# Side-chain replacements in a nanobody against a DUF4926 protein

The target was a bacterial DUF4926 domain-containing protein, possibly a single domain of it.

Target sequence: MSYPKVYADFHNADLKGRLRLNCVGTMEDLSRLHIKLSDGQPLTLYSEELEVDGVVQYSDEESLWVALIDWDAIREVEEAVTYLHA

Starting nanobody (both chains numbered sequentially): QVQLVESGGGLVQAGGSLRLSCAASGSISSFKVLGWYRQAPGKERELVAAIIFRDIPIYADSVKGRFTISRDNAKNTVYLQMNSLKPEDTAVYYCNFDKTYNLEVSDDPNSYWGKGTPVTVSS

This is the structural model for those sequences.
Amino acid sequence: MSYPKVYADFHNADLKGRLRLNCVGTMEDLSRLHIKLSDGQPLTLYSEELEVDGVVQYSDEESLWVALIDWDAIREVEEAVTYLHA
Amino acid sequence: QVQLVESGGGLVQAGGSLRLSCAASGSISSFKVLGWYRQAPGKERELVAAIIFRDIPIYADSVKGRFTISRDNAKNTVYLQMNSLKPEDTAVYYCNFDKTYNLEVSDDPNSYWGKGTPVTVSS
């Protein structure tokens, strides 16, 4: 696939519609993947069945990292289908 | 072309509840953001709560756990249930619907404002 997948809470958006990258689940994924956030870095943001690609930005307004996303590009990702159900 | 009318404001004692309504003159399904904002005297208008995308609610930190935003598409109406009201919630409350994914206070053509409904919370 393409970009590292990092948790983001889609309820945790700033006034510009960017997802704040400050949730516990986000920090756990960044640590596990050894990602140090930087401006312009692409990530895939996920929460439960939703996924969207985004670009990391630093929010001067709130002094924290955010991901700029296209809300119209959010996709539903089905749970993994195992053929063991047969 | 769509007009927004707020109602349900008034005077309430601290700890009380109010339910605000924002009725639209037309369909609200084309809007990307359905929001409530407030402006206290001498302060800038600020976001209180919004619905974005497919009913994802966004809340200001100061109201999380106390306020609930919801909508009824059949009635073209957005609601703000305000519980556990505090004197610092005193403000004029405005609804704003935006055809883009912008939550900032804006005067641009994609942004539609109501006239406001005053809320006073007494101690």

All structures and binding outcomes here came from computational prediction, and none was measured.

## CDR3 at the target's L15 loop

The first mutant changed the binder's L to R at position 103, and the complex was predicted to form far less readily than with the starting design, the initial template. L103 had rested against target L15, with a hydrogen bond joining their backbones. The mutant could not be placed reliably, but a long, charged side chain was probably a poor partner for that leucine.

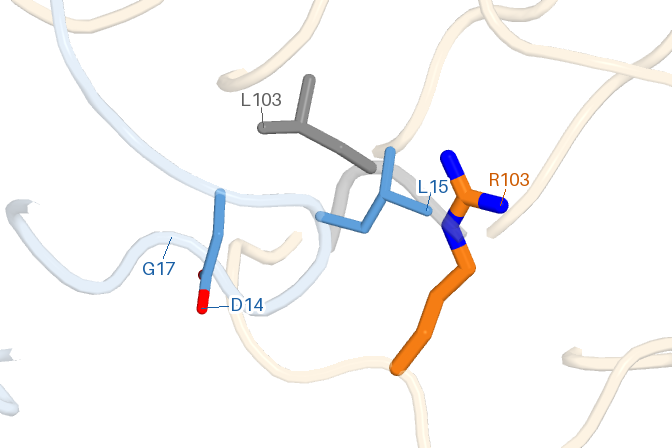
L to R at position 103, overlaid on the template's pose near target D14, L15 and G17, with the old side chain gray, the new one orange and target residues blue. Dashes in these pictures mark polar contacts in a single prediction; the discussion ignores those that don't recur across predictions.

Changing L to I at position 103 had the predicted consequence of greatly weakened binding. Again, no dependable pose emerged. Isoleucine is just as hydrophobic but branches closer to the backbone, so shape may have mattered alongside greasiness.

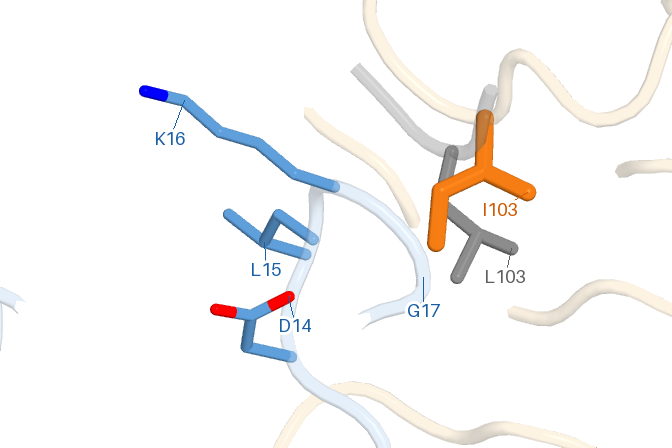
L to I at position 103, near target D14, L15, K16 and G17.

## CDR2, CDR3 and the surface around target W71

After F to M at position 53 and E to T at position 104, the modelled interface was plausibly much less stable. In CDR2, F53 had lain against target W71 and I74. In CDR3, E104 had touched target L15, hydrogen-bonded to it backbone to backbone, and formed a salt bridge with target K16. Losing either the ring or the charge could have hurt, but the two replacements came together and the new pose was uncertain.

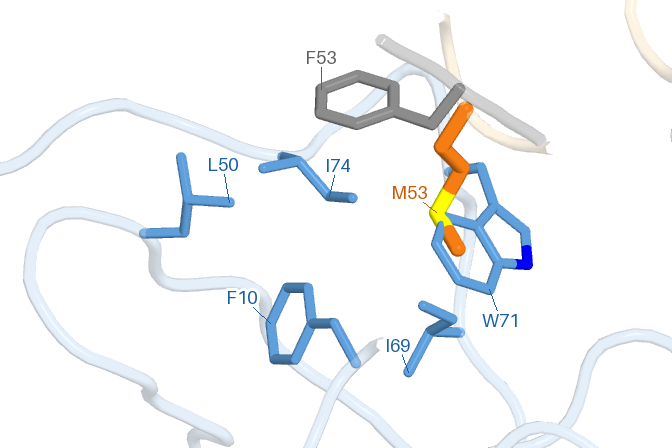
F to M at position 53, overlaid on the template's pose near target F10, L50, I69, W71 and I74.

Predicted affinity following I to T at position 52 decreased sharply relative to the template. Binder I52 had leaned on target W71, and the mutant had no trustworthy placement. A smaller, polar threonine presumably covered the tryptophan less well.

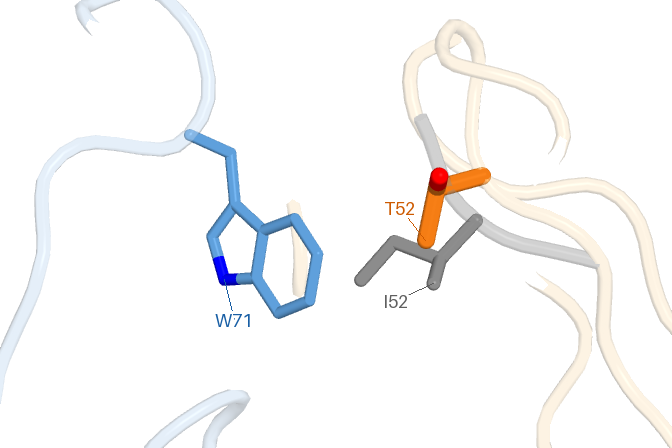
I to T at position 52, beside target W71.

## CDR2 along target H11 and its neighbours

With P to T at position 57, the complex was predicted to form more readily, and this mutant became the template. P57 had simply touched target H11, whereas T57 hydrogen-bonded to it through the backbone. Proline lacks a backbone NH and restricts the chain, so removing it may have enabled that bond.

Nearby, binder F53 picked up target L50, binder I56 reached target W71, and binder R54 added a salt bridge to target E49. In exchange, binder I58 left target H11, and the hydrogen bonds from binder Y101 to target D72 and from binder L103 to target L15 disappeared.

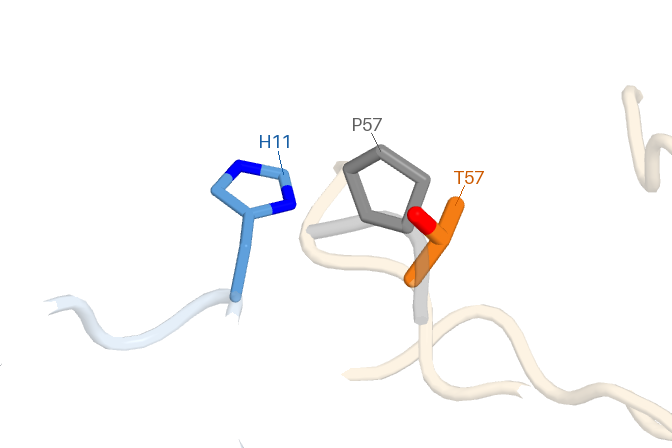
P to T at position 57, beside target H11.

Combining R to H at position 54 with I to M at position 56 greatly weakened computed binding. R54 had paired with target E49 and E76, while I56 had nestled against target F10, H11 and W71. The mutant's pose was unreliable. Histidine is shorter than arginine and mostly neutral, and methionine is floppier than isoleucine, so either could have been responsible.

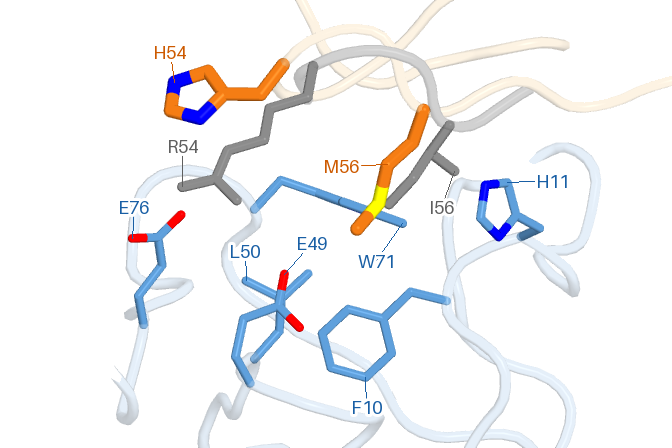
R to H at position 54 and I to M at position 56, near target F10, H11, E49, L50, W71 and E76.

The modelled interface after I to W at position 58 was plausibly far less stable. W58 kept the isoleucine's contacts with target A13 and L15 and added a hydrogen bond to the A13 backbone. Binder A60 lost touch with L15, but CDR3 regained contacts and some like-charge pairs moved apart. These changes did not explain such a large drop, which shows the limits of judging a design by its contacts.

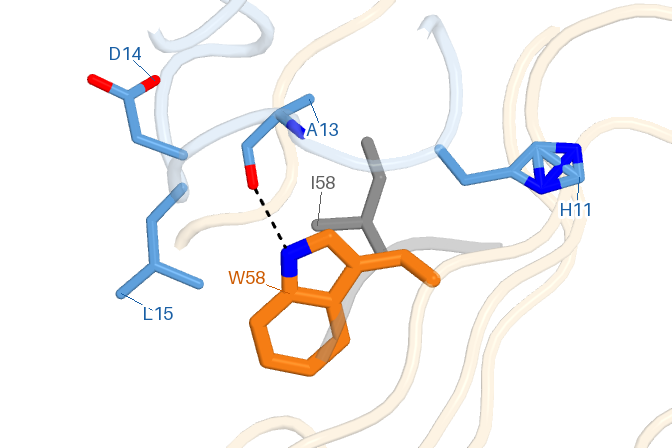
I to W at position 58, near target H11, A13, D14 and L15.

## The binder's side of target W71 and D72

Following Y to G at position 101 and L to V at position 103, expected affinity fell far below the template's. Y101 had covered target W71 and D72, whereas glycine only grazed W71. V103 settled against target K16, where L103 had by then only brushed the L15 to G17 stretch. Binder F53 also lost W71. Uncovering that tryptophan was a plausible cause, though the valine could have contributed.

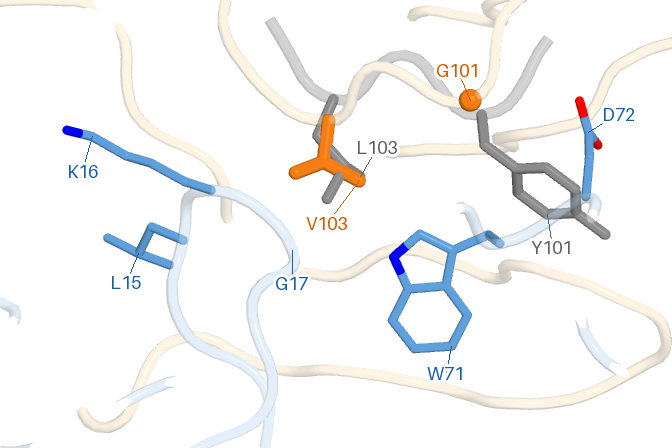
Y to G at position 101 and L to V at position 103, near target L15, K16, G17, W71 and D72.

When the binder underwent Y to I at position 101, its complex was predicted to form less readily. I101 still touched target W71 and D72, so the partners alone did not explain the loss. A flat ring with a polar group may suit a tryptophan and an aspartate better than an aliphatic chain does.

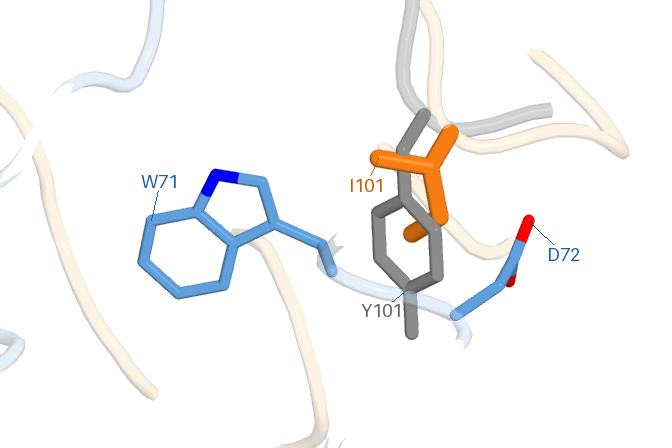
Y to I at position 101, beside target W71 and D72.

The predicted consequence of F to W at position 53 with Y to H at position 101 was strengthened binding, and both were carried into the template. W53 kept the contacts with target L50, W71 and I74 and added a hydrogen bond to the W71 backbone, which phenylalanine's ring cannot make. H101 stayed against target W71 and D72 and hydrogen-bonded to D72. Binder R54 lost its bridge to target E49. Both new rings offered a polar nitrogen, but neither was tried alone, so the credit belonged to the pair.

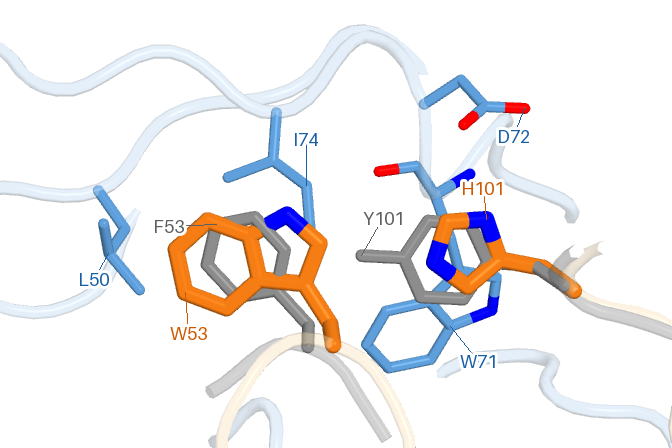
F to W at position 53 and Y to H at position 101, near target L50, W71, D72 and I74.

## CDR2 facing target E76, A13 and H11

After R to L at position 54, the computed interface was plausibly much less stable. The arginine's salt bridge with target E76 vanished, and leucine found no lasting contact in its place. This suggested that the position needed a positive charge.

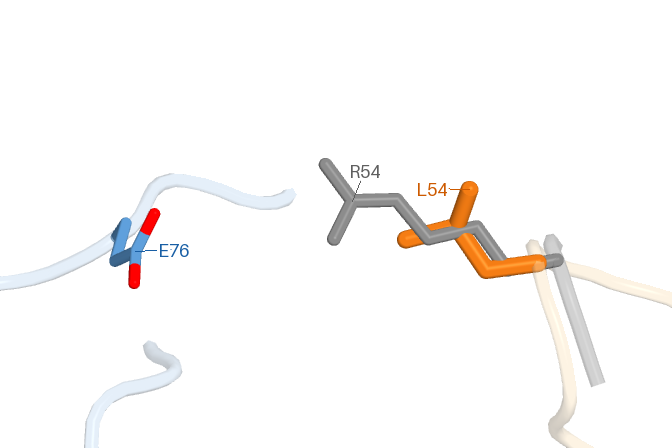
R to L at position 54, beside target E76.

Predicted affinity following I to L at position 58 decreased against the template. I58 had touched target A13 and L15, while L58 retained only A13. Since tryptophan had also fared badly despite touching both, the site seemed to prefer isoleucine's particular size and shape.

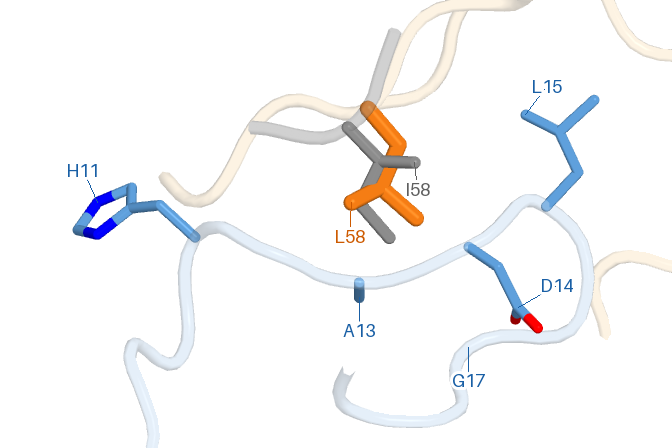
I to L at position 58, near target H11, A13, D14, L15 and G17.

With T to R at position 57, the complex was expected to form less readily. Both residues made only glancing contact with target H11 in this comparison, which left the decline unexplained. Evidently, not every alternative to proline did equally well.

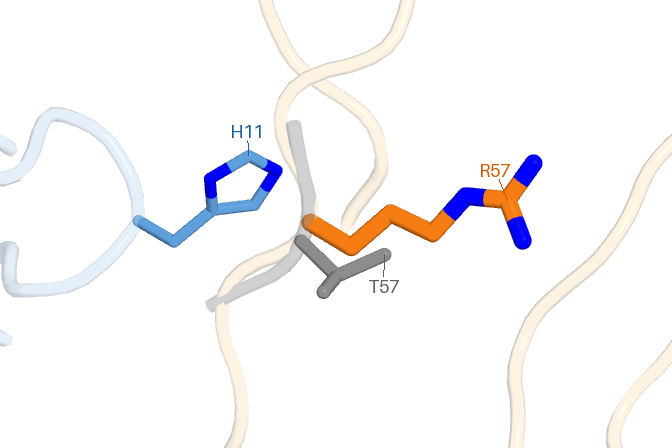
T to R at position 57, beside target H11.

Changing R to K at position 54 roughly preserved predicted binding, and the template kept its arginine. K54 made the same salt bridge with target E76. Together with the leucine and histidine mutants, this pointed to a long, positively charged side chain as the requirement.

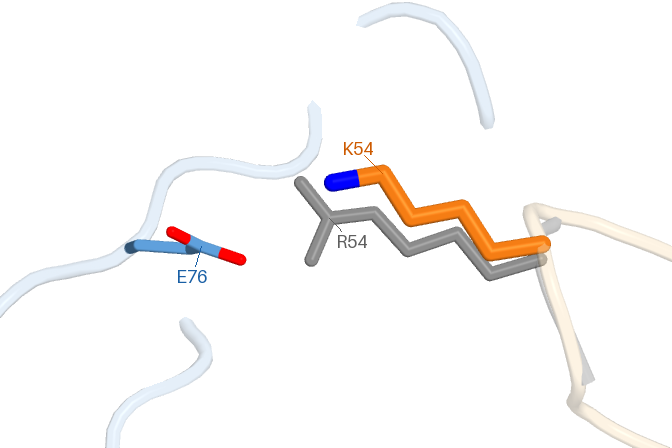
R to K at position 54, beside target E76.

## Along the CDR3 loop

The modelled interface after P to E at position 109 was plausibly more stable, and this mutant became the template. Neither residue touched the target consistently, so contacts offered no explanation. An indirect effect on the loop's shape was possible.

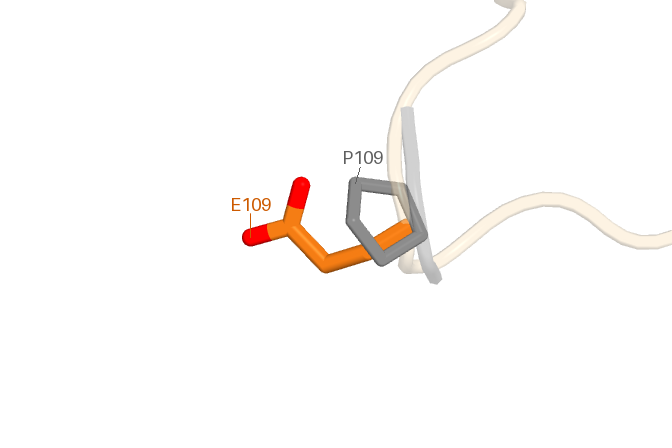
P to E at position 109, with the old binder overlaid on the new pose and no target residue close enough to draw.

Following L to E at position 103, computed affinity dropped steeply relative to the template. In that template, L103 again lay against target L15 with its backbone hydrogen bond. E103 held no stable contact, the binder shifted, and its neighbour E104 lost both target L15 and the salt bridge to target K16. Binder I58 gained contact with L15 and binder H101 a hydrogen bond to target D72, apparently without compensating. Leucine therefore seemed to help seat this whole stretch of CDR3.

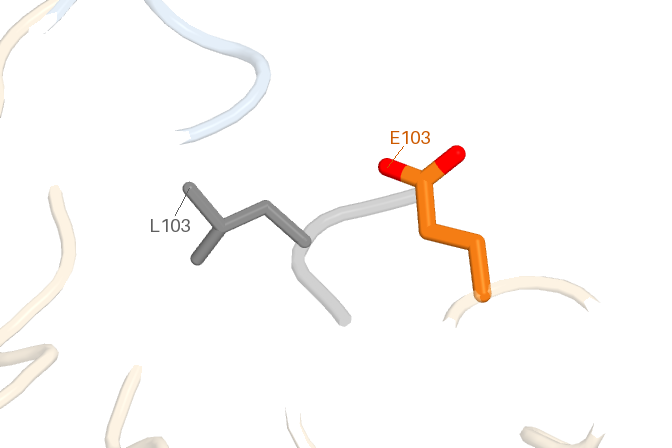
L to E at position 103, with the old binder overlaid on the new pose and no target residue close enough to draw.

## What the predictions favored

The best design carried F to W at position 53, P to T at position 57, Y to H at position 101 and P to E at position 109. It was predicted to bind far better than the start, with a confidently modelled interface.

Final sequence: QVQLVESGGGLVQAGGSLRLSCAASGSISSFKVLGWYRQAPGKERELVAAIIWRDITIYADSVKGRFTISRDNAKNTVYLQMNSLKPEDTAVYYCNFDKTHNLEVSDDENSYWGKGTPVTVSS

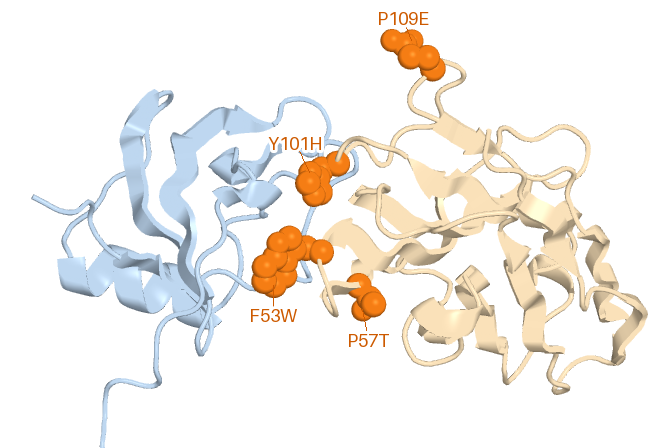
The whole final complex, with the target pale blue, the binder pale orange and the side chains that differ from the start as orange spheres.

The predictions favored surrounding target W71 with hydrophobic and ring-shaped side chains: binder I52, W53, I56 and H101. I56 also reached target F10 and H11, with binder I58 beside target H11 and A13. At the target's L15 loop, they favored leucine specifically at binder position 103, where it and E104 bonded to the target backbone.

Complementary charges completed the interface, with R or K at binder position 54 facing target E76 and binder E104 facing target K16. Binder K32 paired with target D72 and framework L47 touched target L15, although neither was varied. T57 and E109 were preferred despite having no firm target contact in the final model.

The replacements to avoid, by these predictions, were charged or beta-branched residues at binder position 103, an uncharged residue at 54, threonine at 52, arginine at 57, tryptophan or leucine at 58, and loss of the ring at 101.